# Nanobody variants against a Lactobacillales prealbumin-like fold protein

The target was a prealbumin-like fold domain-containing protein from Lactobacillales, possibly a single domain of it.

Target sequence: KTGSVVLNKTDGDTGKTLAGAVFDLYKKNGTKIASGLTTDAKGQIKVNDLKPGDYYFVETAAPAGYELNDSKLNFTVELQTTAKVATVSATNAEKTGSVVLNKTDSD

Starting nanobody, numbered sequentially rather than by an antibody scheme: QLQLVESGGGLVQAGGSLRLSCTASGSTKEMGWFRQGPGKEREFVASIFTADGETYYVDSVKGRFTISRDNAKNTLYLQMNSLKSEDTAVYYCAAIPLNSRFDSPHWGKGTRVTVSS

Modelled complex:
């Protein structure tokens, strides 16, 4: 019996979905299940066929212009008689101190 | 397993246009483009979902770039208009195989686009 998880990645300030964030997936004991998982255009990573148990995601690359947040994002896949999808939320903050070239469009 | 072959890169003057192509060797659920400019990190550009054709773009290319797909040829296109020097980059095709257990994209080798001023 297996379950699934969806990771949702957004800008922590604006809530905009962020493609291109890269994560590795681990069991609670540190065993790596997958690497190079990348958020899609909807800011999502979907993983199927997970045995019940405790897991975590770790970001290994932030989207361009964002600070890496490599905190462990824990979740549990439960043993259930009905299909449920675990949900994980992750956020990135834009880099501070970066040079921002702002142009005002005016005639 | 899934192979992606890009083409269509080249040198173009600012304001000009290019069309990139990427052919996939198998079925996909999403295809898209990322780019990596000189000294920059790889960034998302655009993608299209195979089942419903929904498209997504990074803000900096909206209105200038159009992503599309020819399902019969398993070929992804990126029409790039009104090119700016900031669009100079190696453009990588990315795809997630149909029925993939993991959302781990497969990557092409990239095609270089240079926009001269």
């Amino acid at each position: 019996k297996t379950g699934s998880v969806v990771l949702n990645k957004t800008d922590g300030d604006t809530g905009k979905t962020l493609a291109g964030a890269v994560f590795d997936l681990y069991k609670k004991n540190g065993t790596k299940i997958a690497s190079g998982l990348t958020t899609d255009a909807k800011g999502q990573i979907k993983v199927n066929d997970l045995k019940p148990g405790d897991y975590y995601f770790v970001e290994t690359a932030a989207p361009a212009g964002y600070e890496l947040n490599d905190s462990k994002l824990n979740f549990t896949v439960e043993l259930q008689t009905t299909a449920k999808v675990a949900t994980v939320s992750a956020t990135n903050a834009e880099k501070t101190g970066s040079v921002v070239l702002n142009k005002t469009d005016s005639d | 397993q899934l192979q992606l072959v890009e083409s269509g890169g080249g040198l173009v003057q600012a304001g000009g246009s290019l069309r990139l192509s990427c052919t996939a060797s198998g079925s996909t659920k999403e295809m898209g483009w990322f780019r990596q400019g000189p000294g920059k990190e790889r960034e998302f550009v655009a993608s299209i979902f195979t089942a419903d054709g929904e498209t997504y773009y990074v803000d900096s290319v909206k209105g200038r770039f159009t992503i599309s797909r020819d399902n019969a040829k398993n070929t992804l296109y990126l029409q790039m208009n009104s090119l700016k020097s900031e669009d100079t980059a190696v453009y990588y095709c990315a795809a997630i195989p149909l029925n993939s257990r993991f959302d781990s994209p497969h990557w092409g080798k990239g095609t270089r686009v240079t926009v001269s001023s």

All structures and changes in binding described here were computed by a model, and none was measured.

Trial 1. The edit p.Glu30Asp shortened an acidic side chain in the binder's CDR1. Glu30 had hydrogen-bonded to the backbone of target Ala41 while lying near the like charge of target Asp40. Predicted affinity fell, and the starting nanobody remained the working design. The variant could not be placed reliably on the target. Aspartate may have kept the repulsion while losing the reach needed for the hydrogen bond.

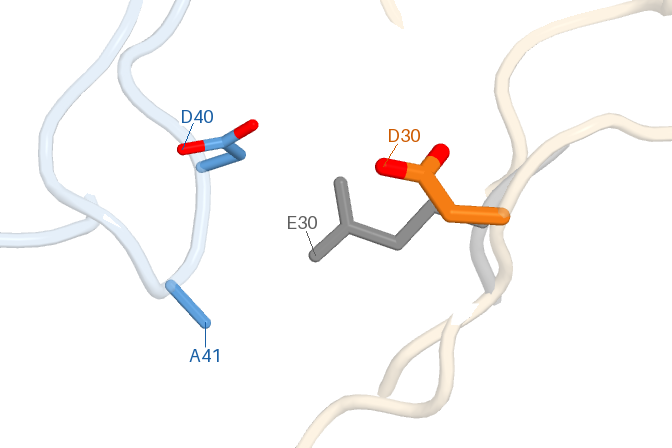
Close-up of p.Glu30Asp, with the old side chain in gray, the new one in orange, and target Asp40 and Ala41 in blue. Each close-up shows one of several predicted models, with close polar atoms joined by dashes; the discussion ignores those that don't recur across predictions.

Trial 2. In CDR3, p.Asp103Arg reversed a charge near target Asp40. Binder Asp103 had paired backbone to backbone with target Thr38, packed against Ile45 and Lys46, and hydrogen-bonded to the Lys46 backbone. The variant scored below the working design, and its binding mode was uncertain. A long, positive side chain may have been a poor neighbor for target Lys46.

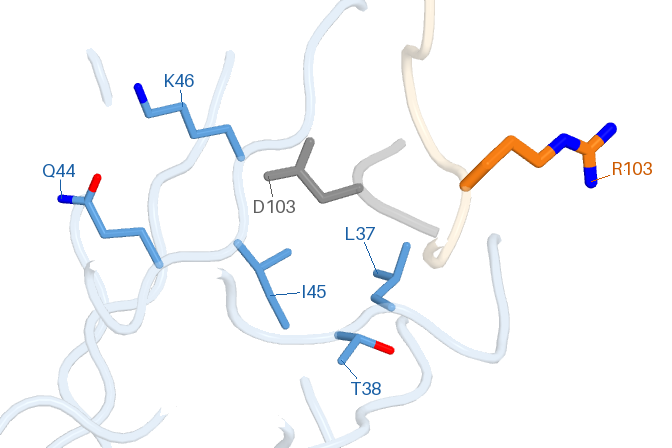
The p.Asp103Arg variant laid onto the earlier design's pose, with target Leu37, Thr38, Gln44, Ile45 and Lys46.

Trial 3. At the far end of CDR2, p.Tyr56Met replaced a ring that had rested against target Ala41 and Lys42. The edit was expected to hurt binding. No dependable complex emerged, but flexible methionine plausibly covered this target loop less well than a flat ring.

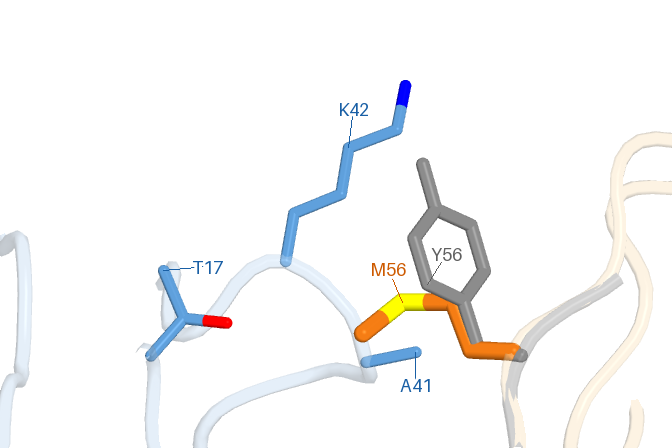
The p.Tyr56Met variant overlaid on the earlier pose, beside target Thr17, Ala41 and Lys42.

Trial 4. With p.Asp103Val, a small, branched hydrophobe replaced the aspartate that touched target Thr38, Ile45 and Lys46. Predicted affinity dropped, and the new contacts could not be assigned. Valine has no polar side-chain atoms, so losing the hydrogen bond to the target Lys46 backbone was one possible cause.

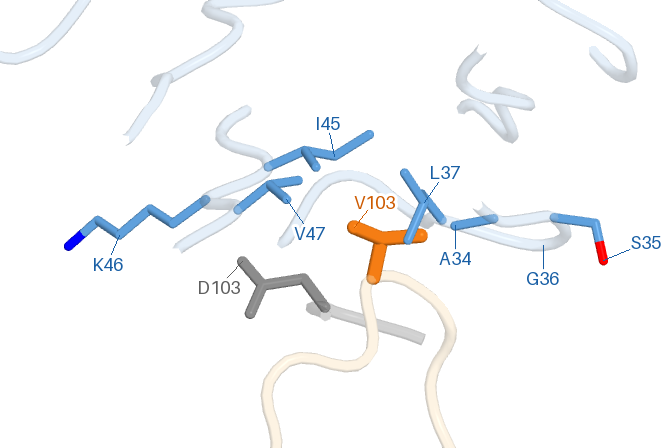
The p.Asp103Val variant on the earlier pose, with target Ala34 to Leu37 and Ile45 to Val47.

Trial 5. The edit p.Asp103Tyr put a large aromatic residue at the same site between target Thr38 and Lys46. It scored below the working design and gave no trustworthy arrangement of the two proteins. The rigid ring may have been hard to accommodate where the two backbones met.

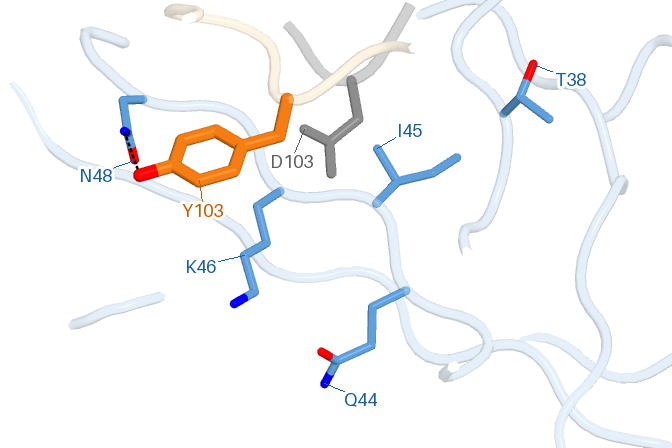
Close-up of p.Asp103Tyr with target Thr38, Gln44, Ile45, Lys46 and Asn48.

Trial 6. Next, p.Asp103Met exchanged the aspartate lying against target Ile45 and Lys46 for a neutral, unbranched side chain. Predicted affinity fell, with the binder's placement left in doubt. Removing the negative charge near target Asp40 was apparently not enough, perhaps because methionine is a poor hydrogen-bonding partner.

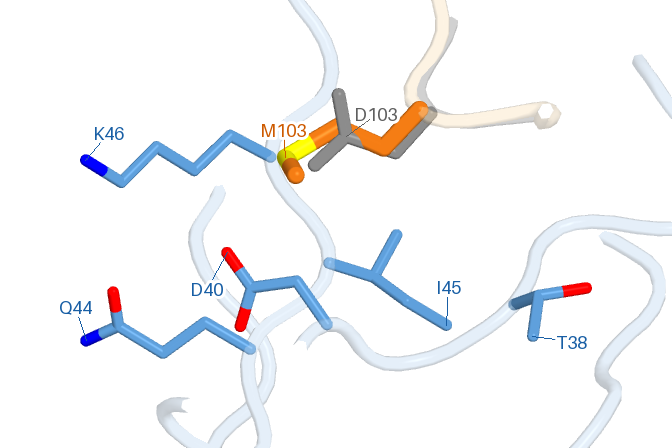
Close-up of p.Asp103Met with target Thr38, Asp40, Gln44, Ile45 and Lys46.

Trial 7. At the start of CDR2, p.Ser47Arg enlarged a residue that had only grazed target Ala41. This was expected to hurt binding, and the model did not settle on a bound geometry. Serine's sparse contact need not have meant that there was room for arginine.

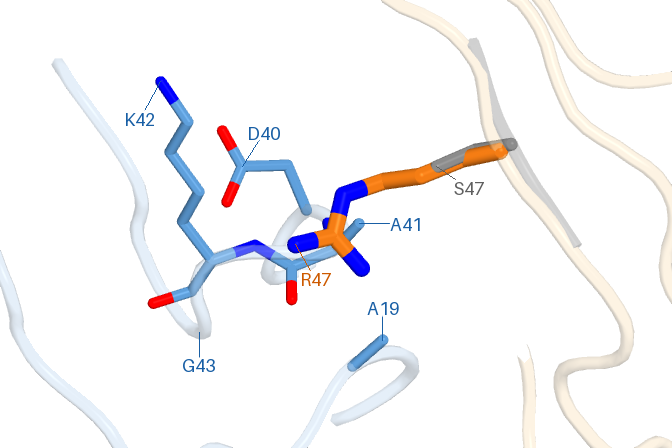
The p.Ser47Arg variant superimposed on the earlier pose, with target Ala19 and Asp40 to Gly43.

Trial 8. The edit p.Tyr56Leu substituted a branched aliphatic side chain for the ring against target Ala41 and Lys42. The variant scored below the working design, without a reliable set of contacts. Together with the methionine result, this suggested that hydrophobicity alone could not replace tyrosine's shape or hydroxyl.

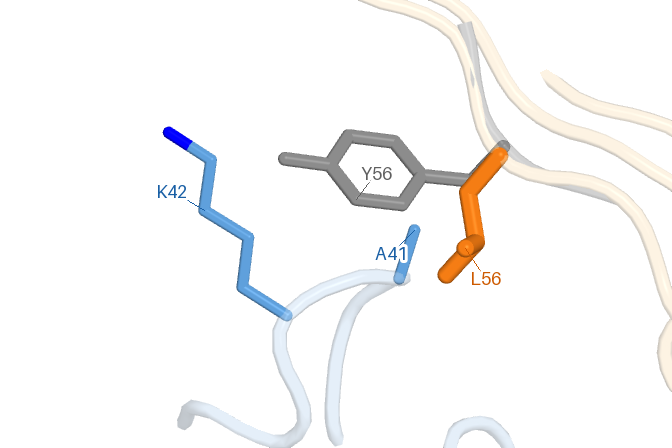
The p.Tyr56Leu variant laid onto the earlier pose, next to target Ala41 and Lys42.

Trial 9. Near the end of CDR3, p.Pro105Arg replaced a proline that had packed against target Thr38. Predicted affinity rose sharply, and the variant became the working design. Arg105 kept that packing and added a hydrogen bond to the backbone of target Thr39. Elsewhere, binder Ile96 came to rest on target Asp40, and the close approach of like charges between binder Glu30 and Asp40 disappeared. Arginine probably helped by offering a long-reaching hydrogen-bond donor, which proline lacks, and its charge may have suited the surroundings of Asp40.

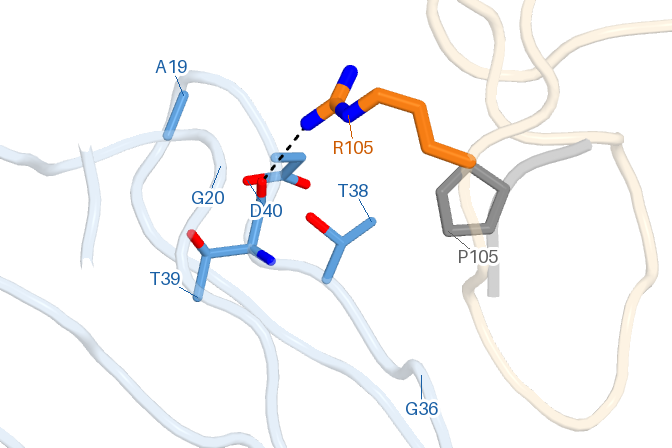
Close-up of p.Pro105Arg with target Ala19, Gly20, Gly36 and Thr38 to Asp40.

Trial 10. The paired edits p.Lys29Tyr + p.Ser104Gln changed CDR1 and CDR3 together. Binder Lys29 had only brushed target Lys46, and Ser104 had made marginal contact with target Gly36 and Thr38. The pair scored above the working design, and both edits were carried forward. Tyr29 packed against target Asp40 and hydrogen-bonded to it, while Gln104 lay against target Leu37 and bonded to the Ser35 backbone. Both seemed to engage surface that had been little used, although this trial could not divide the credit.

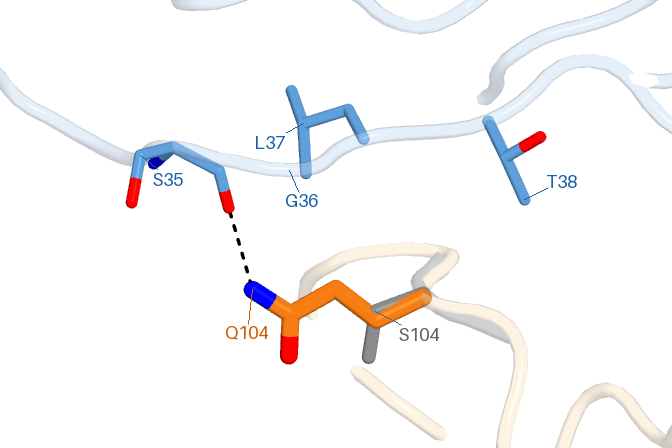
Close-up of p.Ser104Gln with target Ser35, Gly36, Leu37 and Thr38.

Trial 11. The edit p.Tyr29Lys restored lysine in place of the tyrosine that packed and hydrogen-bonded at target Asp40, leaving binder Gln104 unchanged. Predicted affinity fell steeply, and the complex was no longer well defined. This isolated Tyr29 as important in the working design. Its ring and hydroxyl apparently served Asp40 better than a flexible side chain of opposite charge did.

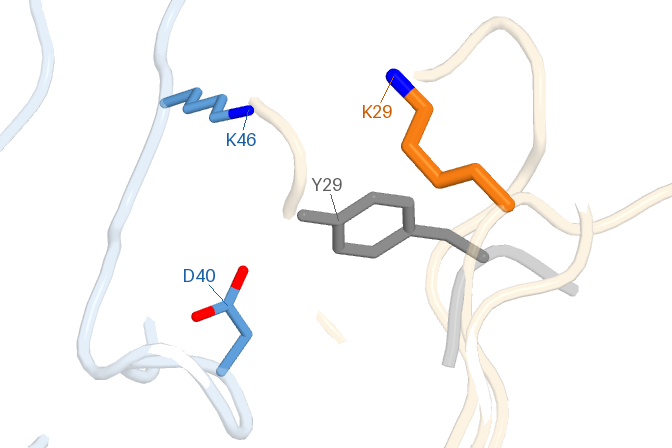
Close-up of p.Tyr29Lys with target Asp40 and Lys46.

Trial 12. In CDR2, p.Phe49Trp enlarged the ring that lay across target Asp40, Ala41 and Lys42. The variant scored far below the working design and could not be positioned with confidence. The fit against this turn in the target may have been too close for an indole.

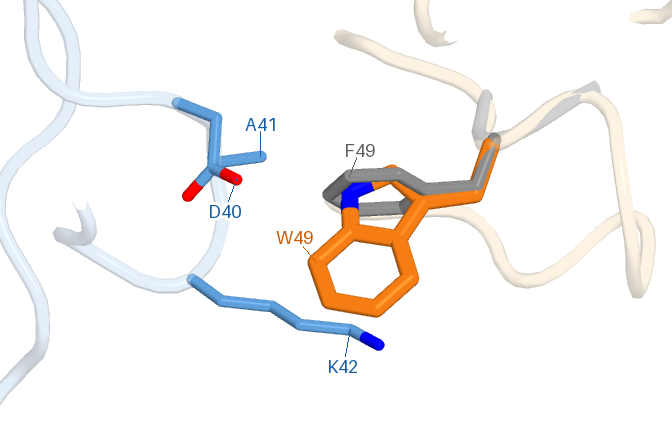
The p.Phe49Trp variant overlaid on the earlier pose, with target Asp40, Ala41 and Lys42.

Trial 13. The edits p.Phe102Gly + p.Arg105Phe removed one ring from CDR3 and introduced another. Binder Phe102 had covered target Ile33, Ala34, Leu37 and Val47. Arg105 had packed against target Thr38 and, in this working design, hydrogen-bonded to both Thr38 and the Thr39 backbone. The combination was expected to hurt binding and was not kept. Gly102 scarcely reached target Lys46 and Asn48, while Phe105 lay against Thr38 and Asp40 without hydrogen bonds. The binder also shifted: its Tyr29 lost target Asp40, its Glu30 again approached that like charge, its Phe34 moved from target Gly20 to Thr38, and its Glu43 met target Ala64. Lost hydrophobic cover and lost hydrogen bonds were both plausible causes, but their effects could not be separated.

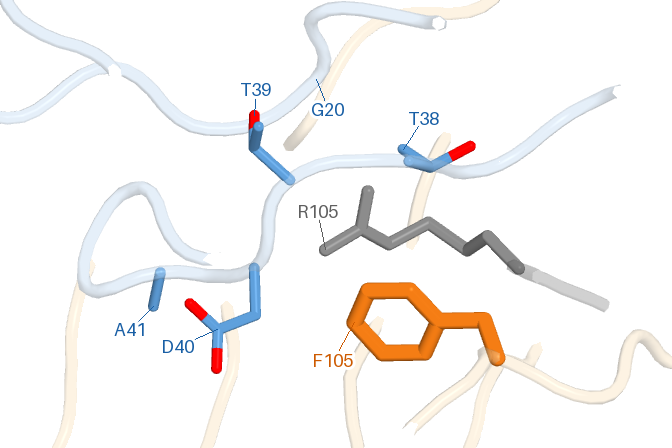
Close-up of p.Arg105Phe with target Gly20 and Thr38 to Ala41.

Trial 14. With p.Ser47Asp, an acid replaced the serine in light contact with target Ala41. Predicted affinity dropped greatly, and no reliable interface was obtained. Repulsion from target Asp40 was possible, but since arginine had also scored poorly here, a site with little tolerance for added bulk or charge fitted both results.

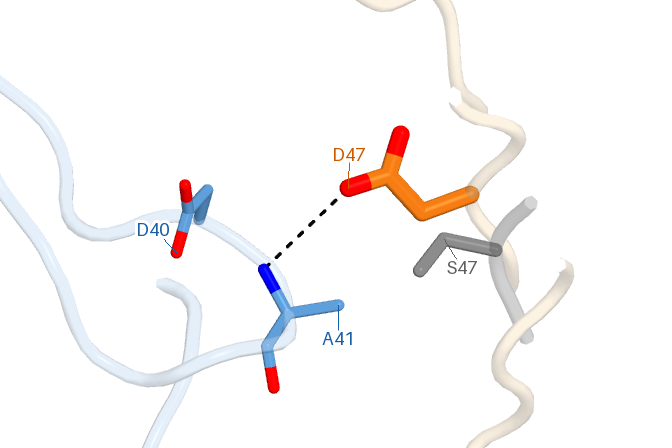
Close-up of p.Ser47Asp with target Asp40 and Ala41.

Trial 15. The edit p.Tyr56Leu again removed the ring against target Ala41 and Lys42, now in a binder carrying Tyr29, Gln104 and Arg105. It scored far below the working design, and its placement was uncertain. The contacts gained elsewhere evidently had not made Tyr56 dispensable.

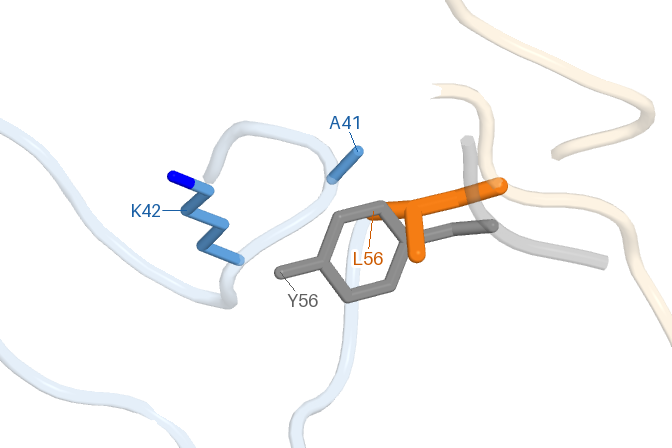
Close-up of p.Tyr56Leu with target Ala41 and Lys42.

Trial 16. In CDR3, p.Arg101Thr shortened a residue that had hydrogen-bonded to the backbone of target Asp49. Predicted affinity fell. Thr101 made only glancing contact with target Lys46, Val47, Asn48 and Asp49. It was probably too short to keep the hydrogen bond, and it also gave up a positive charge near an acidic target residue.

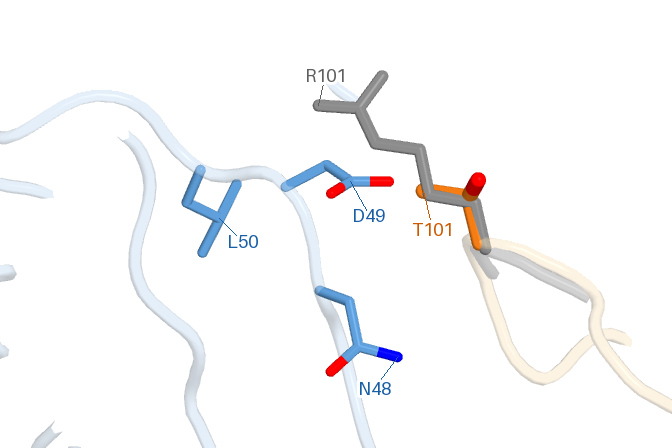
Close-up of p.Arg101Thr with target Asn48, Asp49 and Leu50.

Trial 17. The edit p.Phe49Tyr added a hydroxyl to the ring covering target Asp40, Ala41 and Lys42. It was expected to hurt binding severely. There were no dependable contacts to explain so large an effect, though the tyrosine and tryptophan results both suggested little room for a larger or more polar ring.

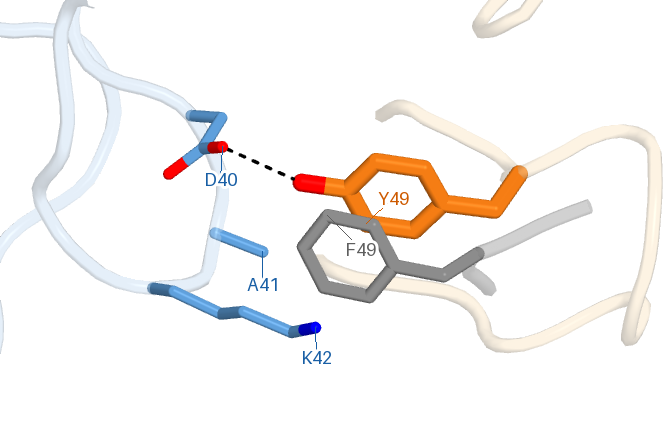
Close-up of p.Phe49Tyr with target Asp40, Ala41 and Lys42.

Trial 18. The pair p.Tyr29Glu + p.Glu30Asn altered adjacent CDR1 residues. Both had packed against target Asp40, with Tyr29 hydrogen-bonding to it and Glu30 to the backbone of target Ala41. The variant scored far below the working design and had no clear binding mode. Glu29 may have repelled Asp40, and Asn30 may have been too short to reach Ala41, but neither edit was tested alone.

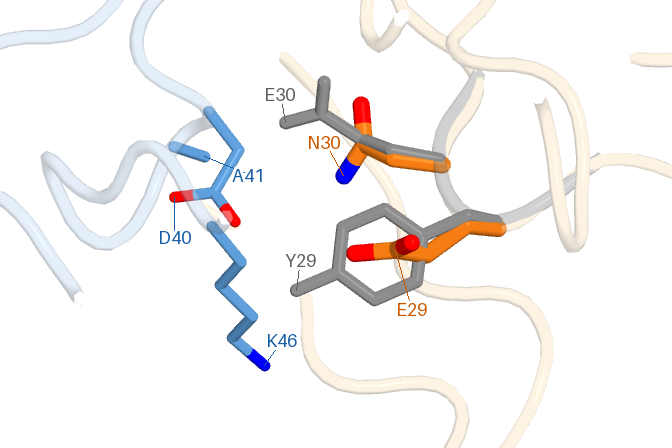
The p.Tyr29Glu + p.Glu30Asn variant on the earlier pose, with target Asp40, Ala41 and Lys46.

Trial 19. The edit p.Asp103Gln put a longer, neutral amide in place of an aspartate that by now made only its backbone pairing with target Thr38. Predicted affinity rose, and the edit was kept. Gln103 preserved the pairing, packed against target Ile45, and added hydrogen bonds to the backbones of Thr38, Gln44 and Lys46, while binder Ile96 lost a contact with Thr38. A flexible amide that both donates and accepts hydrogen bonds probably suited these backbone groups. Arginine, valine, tyrosine and methionine lack that feature, although they had been tried only in the starting nanobody.

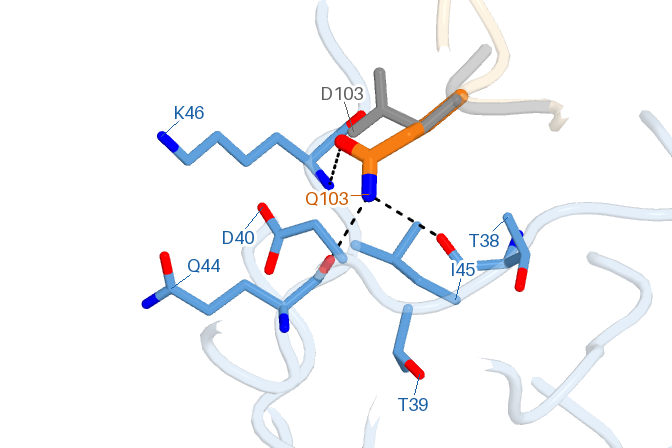
Close-up of p.Asp103Gln with target Thr38 to Asp40 and Gln44 to Lys46.

The best design overall carried p.Lys29Tyr + p.Asp103Gln + p.Ser104Gln + p.Pro105Arg. It scored far above the start, and its interface was predicted with confidence.

Final sequence: QLQLVESGGGLVQAGGSLRLSCTASGSTYEMGWFRQGPGKEREFVASIFTADGETYYVDSVKGRFTISRDNAKNTLYLQMNSLKSEDTAVYYCAAIPLNSRFQQRHWGKGTRVTVSS

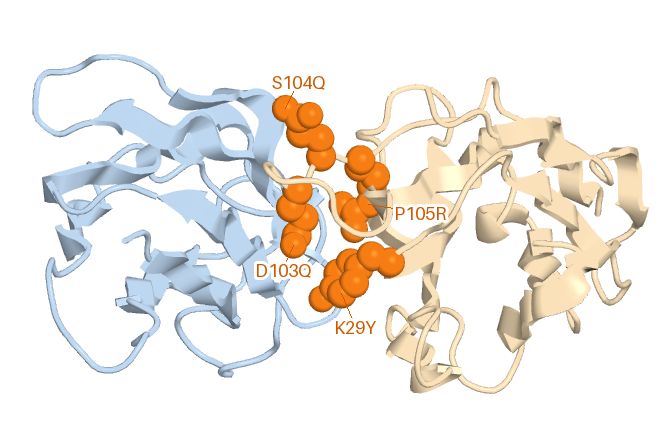
The whole final complex, with the target in pale blue, the binder in pale orange, and side chains that differ from the start as orange spheres.

The predictions favored a CDR3 whose long, polar side chains reached the backbone of the target's strands. Binder Arg101 bonded to target Asp49, Gln103 to Thr38, Gln44 and Lys46, and Arg105 to Thr39. Binder Gln104 reached target Ser35, and Phe102 covered the target's hydrophobic patch of Ile33, Ala34, Leu37 and Val47, though neither had its benefit shown separately.

Around target Asp40, Ala41 and Lys42, the predictions favored particular rings on the binder, namely Tyr29, Phe49 and Tyr56, along with glutamate's reach at position 30 and a small, neutral residue at 47. Salt bridges from binder Glu54 to target Lys42 and from binder Glu41 to target Lys95 were present but untested, as was the packing of binder Phe34 and Phe44 on target Gly20 and Ala19.

The binder changes expected to hurt were lysine at 29, a shorter acid at 30, charged residues at 47, a larger ring at 49, aliphatic residues at 56, threonine at 101, and arginine, tyrosine or nonpolar residues at 103. On this surface, the predictions favored close fit and well-placed hydrogen bonds over simply adding bulk or opposite charge.